The target is an RNA polymerase alpha subunit C-terminal domain-containing protein from Exiguobacterium.

Target sequence, possibly a single domain: MQKRAETDLFLVLAKPAQRALSEHGVTTLQMLETYREDELLQWHGIGPSSIPKLRQLLAEQGLTFHT

Starting nanobody, numbered sequentially along the chain: QVQLQESGGGLEQPGGSLRLSCATSGVLVSDYNMGWYRQAPGKQRELVATFLKIGLIGYADFVEGRFTISRDNAKNTVYLQMNGLRPEDTAVYYCHALKLLVGTTGSDEYWGQGTQVTVSS

Modelled complex:
Amino acid sequence: MQKRAETDLFLVLAKPAQRALSEHGVTTLQMLETYREDELLQWHGIGPSSIPKLRQLLAEQGLTFHT
Amino acid sequence: QVQLQESGGGLEQPGGSLRLSCATSGVLVSDYNMGWYRQAPGKQRELVATFLKIGLIGYADFVEGRFTISRDNAKNTVYLQMNGLRPEDTAVYYCHALKLLVGTTGSDEYWGQGTQVTVSS
Repeated sequence: MQKRAETDLFLVLAKPAQRALSEHGVTTLQMLETYREDELLQWHGIGPSSIPKLRQLLAEQGLTFHT
Repeated sequence: QVQLQESGGGLEQPGGSLRLSCATSGVLVSDYNMGWYRQAPGKQRELVATFLKIGLIGYADFVEGRFTISRDNAKNTVYLQMNGLRPEDTAVYYCHALKLLVGTTGSDEYWGQGTQVTVSS
């Protein structure tokens, strides 16, 4: 999996959410499996609208947020 | 064989418009995350716009509302409508298709040959 190609998928998120993922070092979809959705919501820039989009991106790869 | 064929590039004046097309064969555009990238001389290739398989759309900051990506599944074609063109938009524009493979770190990835967009200064 090419890191750049995966992080380019984040372009569908609002800009504050894109910055938040970058600032926390999220460079692949697989990294999101280590976080719960409620943990991401604590990040400055991550709003509730980002979670359904990220969930869809993860599901396309057979991945889910941490439960 | 998978082919992504870009067309619609050319020479325009500032403020002008162009519509790029990516006619695709060998795969269905509805199965792929489709995108437009551009590369100016001496610069790295950069993402312009994406139309994900799941229907979500994103634009790079520099687009500033001037470009619109669209997908026509019946024609198996993706478009980039470019309005308000500026000299800094001068680049080769590439169509891109990406499918992340389930259960692996692998992907199917295809690039077009590119179409030149030139905006006079």

All structures and binding outcomes here are predictions, with no experimental measurements behind them.

The first mutant carries L56Y and I57T in CDR2 and T105S in CDR3. The binder's Leu56 rests on target Val12 and Lys53, Ile57 grazes that valine, and Thr105 has no lasting contact. Given these mutations, the binder is predicted to bind better, and all three are kept. Tyr56 retains both partners. Elsewhere, binder Asn33 gains a hydrogen bond to target Glu60, while binder Leu52 and Leu98 reach target Leu57 and Leu9, respectively. The larger ring may help seat the binder, though its effect is not isolated.

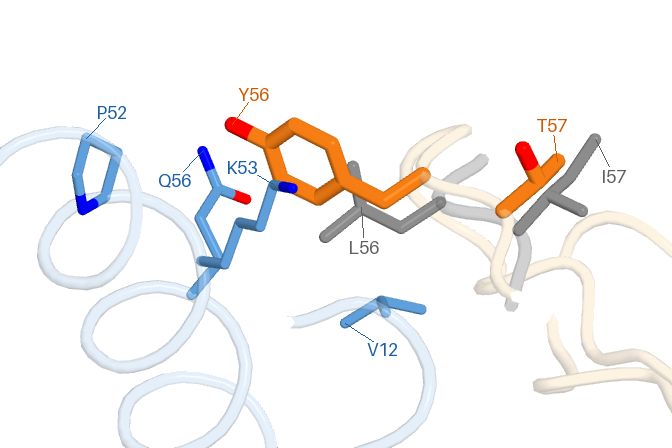
L56Y and I57T near target Val12, Pro52, Lys53 and Gln56, with old side chains gray, new ones orange and target residues blue. The close-ups each come from a single predicted structure, whose polar contacts are dashed; some don't hold up in repeat predictions, and the text doesn't count them.

G58A changes a CDR2 glycine that skims target Leu11 and Val12, and E109W a CDR3 glutamate that brushes target Ala5. With these, the modelled binder holds the target far less firmly, and both are dropped. No reliable binding arrangement emerges. Either addition of bulk might crowd the interface's edge.

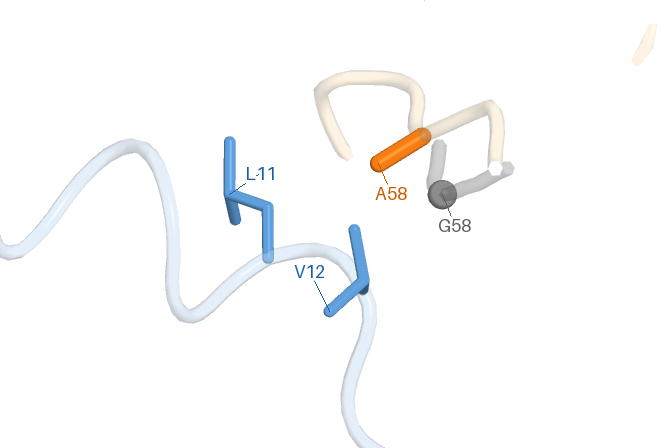
G58A beside target Leu11 and Val12.

Next come Y59F, L100V and V102T. In CDR2, Tyr59 lightly meets target Leu11. In CDR3, Leu100 lies against target Glu6, Leu9, Glu60 and Gln61, and Val102 against Gln61. This mutant shows greatly reduced predicted binding and is discarded. Its placement is uncertain, possibly because a shorter residue at 100 and a more polar one at 102 weaken the loop's packing.

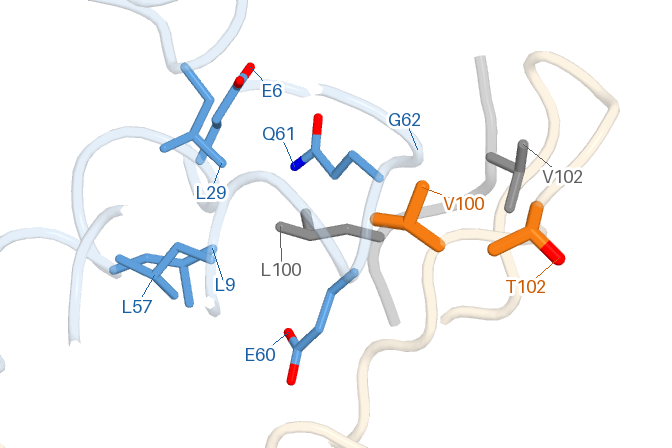
L100V and V102T with target Glu6, Leu9, Glu60 and Gln61.

L98F and L101F alter two CDR3 leucines, the first resting on target Ala5 and Leu9, the second just reaching target Glu60 and Gln61. If tested, this mutant is expected to come out far behind the best design so far, so it is set aside. Phe98 keeps its partners, but target Glu60 loses its hydrogen bond with binder Asn33 and its packing with Leu100. Binder Leu52 leaves target Leu57. New CDR2 contacts with target Gln56 and Leu57 suggest that the rings shift the binder into a poorer fit.

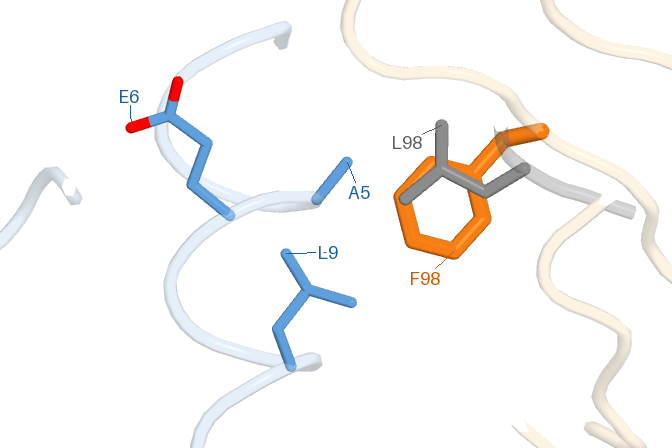
L98F beside target Ala5, Glu6 and Leu9.

Another mutant combines N33K, K53V and Y59H. The binder's Asn33, in CDR1, touches target Leu9 and hydrogen-bonds to Glu60. Its Lys53, in CDR2, leans on the same glutamate, and Tyr59 grazes target Leu11. Predicted binding drops sharply, and none is kept. The complex cannot be modelled with confidence. Replacing two partners of target Glu60 at once is a plausible cause, even with a new lysine nearby.

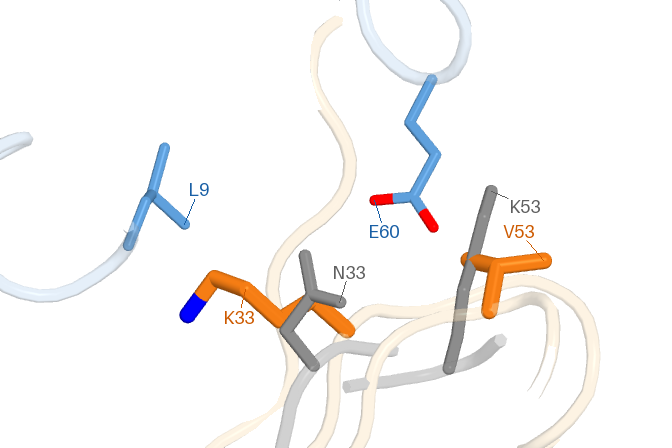
N33K and K53V near target Leu9 and Glu60.

Y59F is now paired with T104S. Tyr59 only skims target Leu11, and Thr104 in CDR3 has no stable partner. Given this pair, the binder is expected to bind better, and it becomes the best design so far. Phe59 still skims the leucine, and Ser104 brushes target Gln61. These faint contacts do not explain the gain, but Y59F alone seems unlikely to have caused the earlier loss.

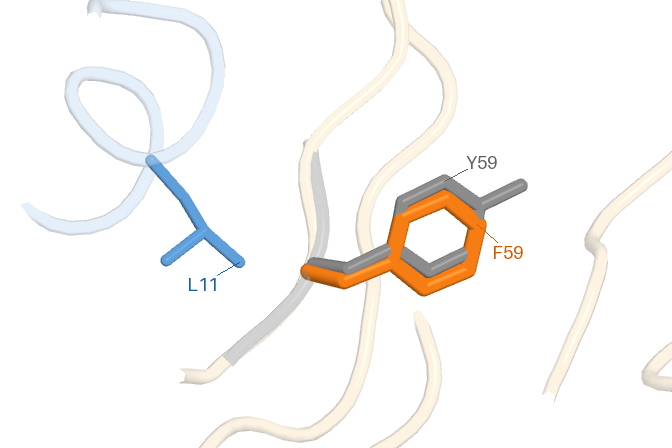
Y59F beside target Leu11.

Y56L and V102R replace the tyrosine on target Val12 and Lys53 and the valine on target Gln61. With them, the modelled binder holds the target much less firmly, and neither is retained. Leu56 keeps both partners, while Arg102 only grazes target Gln61 and Gly62. Binder Asn33 loses its hydrogen bond, and Leu52 parts from target Leu9 and Leu57. This undoes some gains that arrived with Tyr56, suggesting that the tyrosine supports neighbouring contacts.

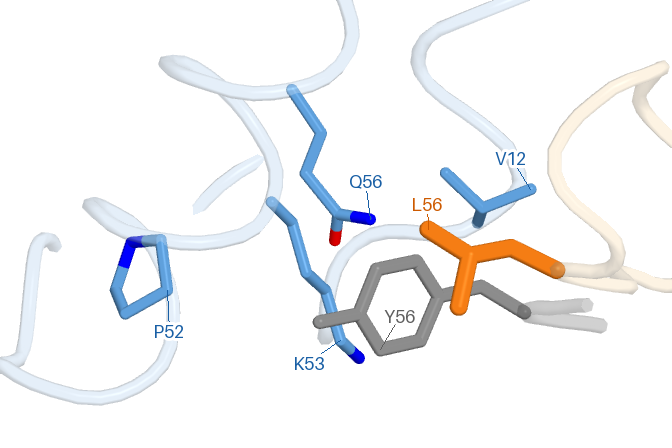
Y56L with target Val12, Pro52, Lys53 and Gln56.

K53R changes the binder lysine that, in the best design so far, both packs against target Glu60 and forms a salt bridge with it. G106D changes a CDR3 glycine with no regular contact. The mutant shows reduced predicted binding and is dropped. Arg53 keeps the salt bridge but not the packing, and Asp106 brushes target Gln61. Preserving the charge may not be enough.

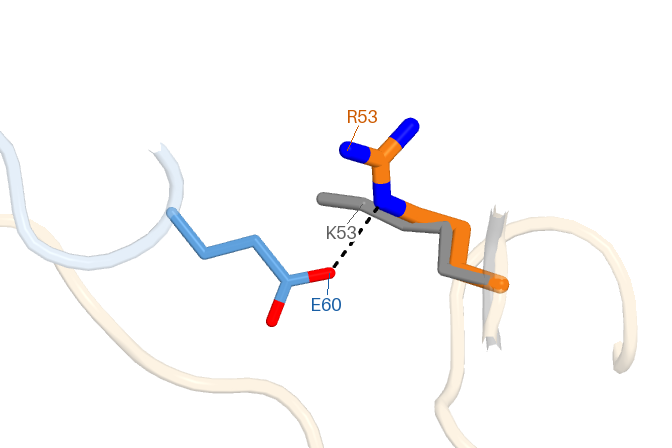
K53R beside target Glu60.

K53R is then combined with F59Y and V102R, at positions that meet target Glu60, Leu11 and Gln61, respectively. If tested, this mutant is expected to fall behind the best design so far, which stays in place. Arg53 again forms the salt bridge without packing, Tyr59 grazes target Leu11, and Arg102 lies against target Gln61 and Gly62. The loss is milder than when V102R accompanied Y56L, adding to the suspicion that Tyr56 matters.

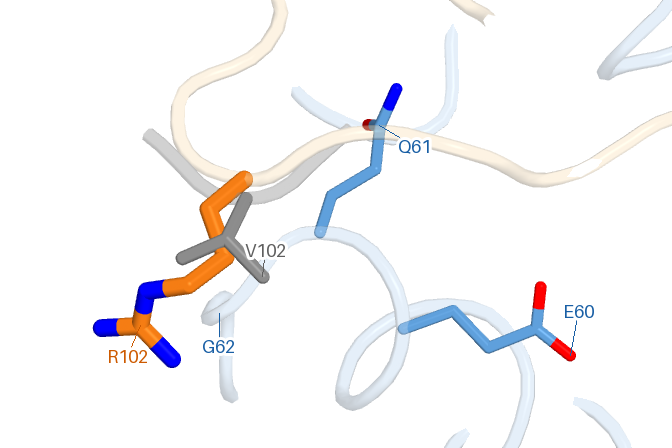
V102R near target Glu60, Gln61 and Gly62.

The following mutant joins K53R, at the lysine facing target Glu60, with D108Y, at a CDR3 aspartate that has no lasting contact. Predicted binding drops, and the pair is discarded. Tyr108 finds no partner, and Arg53 once more makes only the salt bridge. Three losses in different company suggest that lysine's slimmer tip fits better here, although K53R is never tried alone.

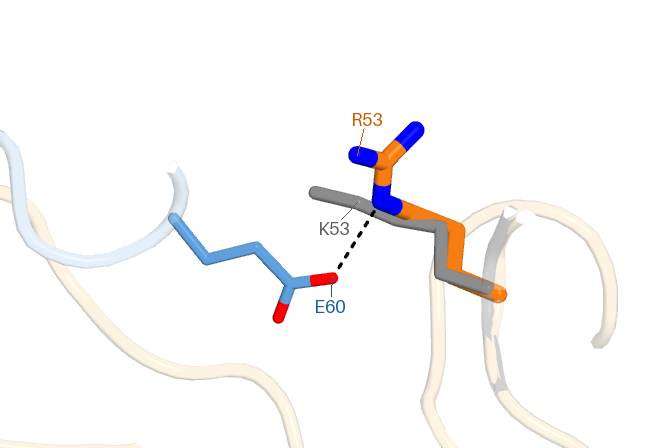
K53R next to target Glu60.

G103Q and S104G change adjacent CDR3 residues. Gly103 shares a backbone-to-backbone hydrogen bond with target Gln61, which Ser104 touches lightly. Given these mutations, the binder is predicted to bind about the same, and they are not adopted. Gln103 preserves the bond and adds packing on target Gln30 and Leu63, while Gly104 loses contact. A backbone bond can survive a side-chain swap, which may explain the tolerance.

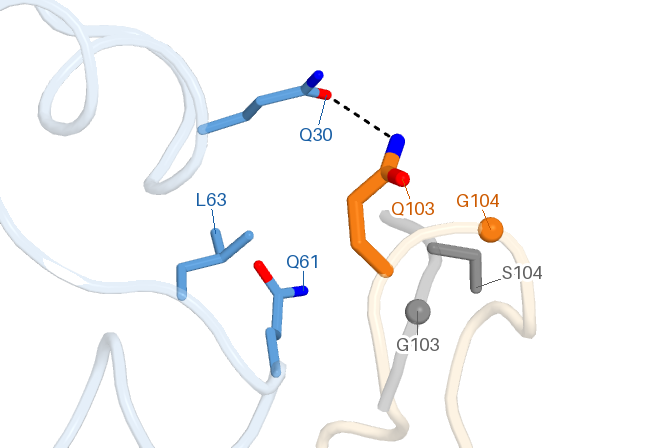
G103Q and S104G with target Gln30, Gln61 and Leu63.

I54T alters a CDR2 isoleucine that now barely reaches target Gln56, and D108Y again replaces the unengaged aspartate. With these, the modelled binder holds the target more firmly, and both enter the best design so far. Thr54 settles against the glutamine, while Tyr108 still has no steady partner. A small polar residue may suit that polar neighbour, though the credit cannot be split.

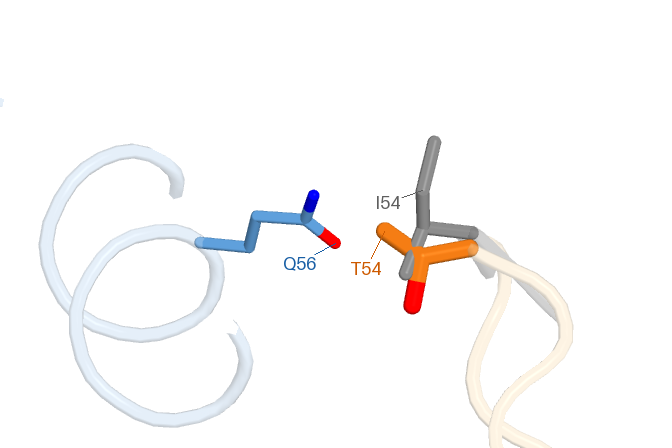
I54T beside target Gln56.

L52Y and L100E replace two binder leucines. Leu52 in CDR2 nestles among target Leu9, Val12 and Leu57, and Leu100 covers target Leu9, Glu60 and Gln61. The mutant shows greatly reduced predicted binding and is dropped. No dependable complex is found. Tyrosine may be too large for the hydrophobic patch, and glutamate may be repelled by target Glu60.

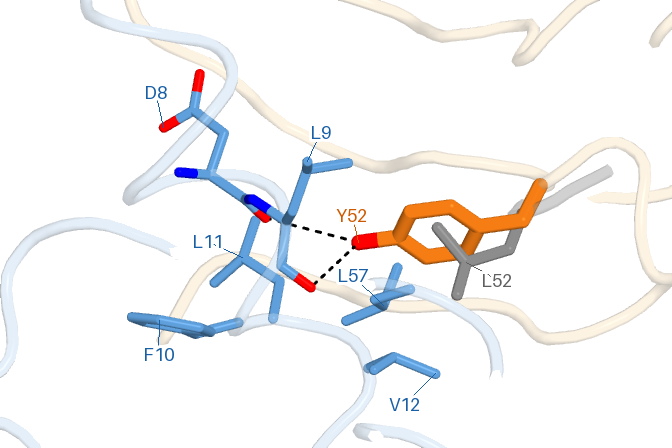
L52Y with target Leu9, Val12 and Leu57.

L52E changes the same leucine on that hydrophobic patch, while Y56F removes the hydroxyl from the ring on target Val12 and Lys53. If tested, this mutant is expected to trail the best design so far by a wide margin, so neither is kept. Its position on the target is unresolved. Burying a charge among nonpolar side chains is a likely cost.

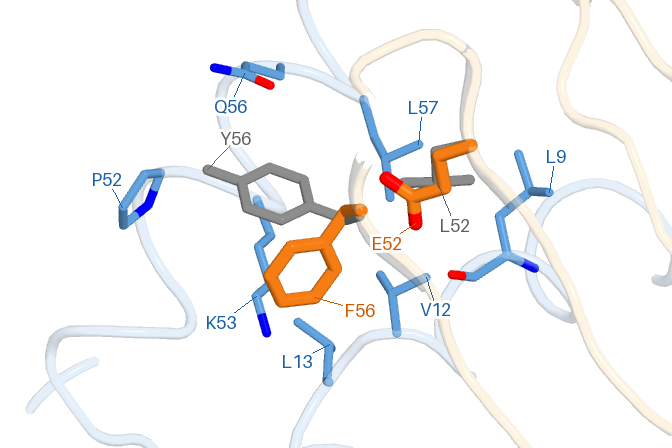
L52E and Y56F, laid onto the earlier design's pose, near target Leu9, Val12, Lys53 and Leu57.

Y56F, at the tyrosine on target Val12 and Lys53, is also tried with L101F, at the leucine skimming target Glu60 and Gln61. Predicted binding drops steeply, and both are discarded. Phe56 keeps its partners and adds target Gln56, while Phe101 stays peripheral. The contacts do not explain the loss, and each mutation has already appeared in another mutant predicted to be much weaker.

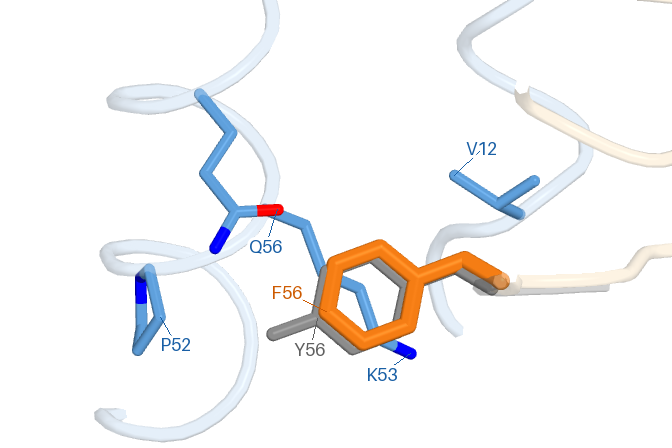
Y56F with target Val12, Pro52, Lys53 and Gln56.

T54I, Y56L and S104T restore three starting residues. Thr54 rests on target Gln56, Tyr56 on target Val12 and Lys53, and Ser104 grazes target Gln61. Given these mutations, the binder is predicted to bind far worse, and none is kept. Positions 54 and 56 retain their partners, Thr104 loses contact, and binder Lys53 regains a salt bridge to target Glu60. Yet Asn33 loses its hydrogen bond and Leu52 leaves target Leu9 and Leu57, just as with the previous Y56L, again implicating the tyrosine.

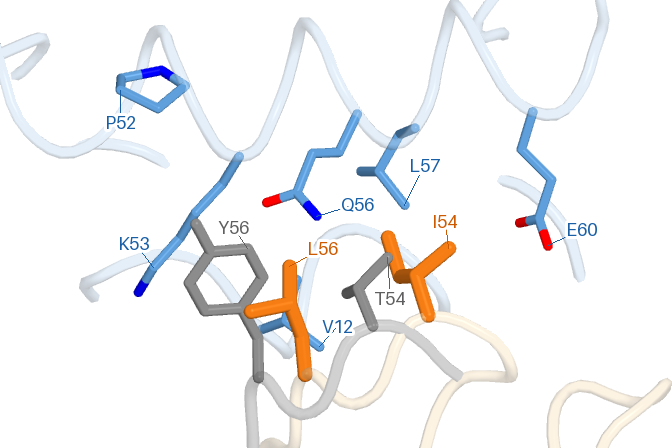
Y56L and T54I near target Val12, Lys53, Gln56 and Glu60.

The best design overall carries I54T, L56Y, I57T, Y59F, T104S, T105S and D108Y. It has a confidently modelled interface and is predicted to bind far better than the starting nanobody.

Final sequence: QVQLQESGGGLEQPGGSLRLSCATSGVLVSDYNMGWYRQAPGKQRELVATFLKTGYTGFADFVEGRFTISRDNAKNTVYLQMNGLRPEDTAVYYCHALKLLVGSSGSYEYWGQGTQVTVSS

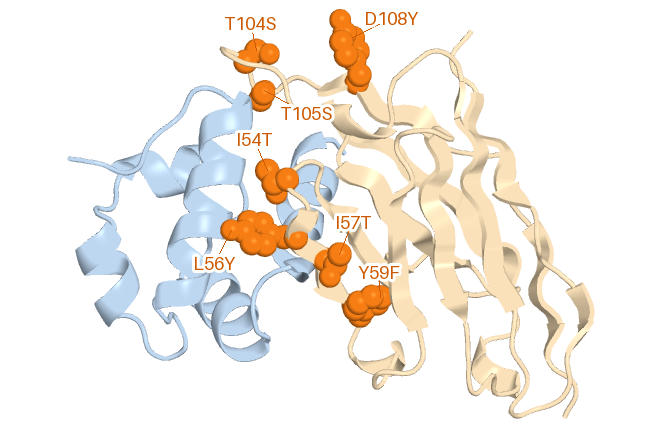
The whole final complex, with the target pale blue, the binder pale orange and side chains that differ from the start as orange spheres.

Against this target, the predictions favor covering the helical patch of Leu9, Leu11, Val12 and Leu57 with nonpolar side chains of moderate size. These are the binder's leucines 47, 52, 98 and 100, assisted by Thr50. Tyrosine is preferred at binder position 56, over target Val12 and Lys53, and threonine appears to suit 54, against target Gln56.

Around that patch, the predictions favor binder Asn33 and Lys53 at target Glu60, and binder Val102 and the backbone of 103 at target Gln61. Two framework contacts, never varied, persist: Tyr37 hydrogen-bonds to target Asp8, and Asp61 forms a salt bridge with target Lys15, which also bonds to the backbone of binder Phe59.

Since the mutations always come in groups, the cautions are inferences. On the binder, the predictions argue against charge or extra bulk at 52, shortening or charging 100, phenylalanine at 98 or 101, arginine at 53 or 102, and replacing Asn33 or Tyr56.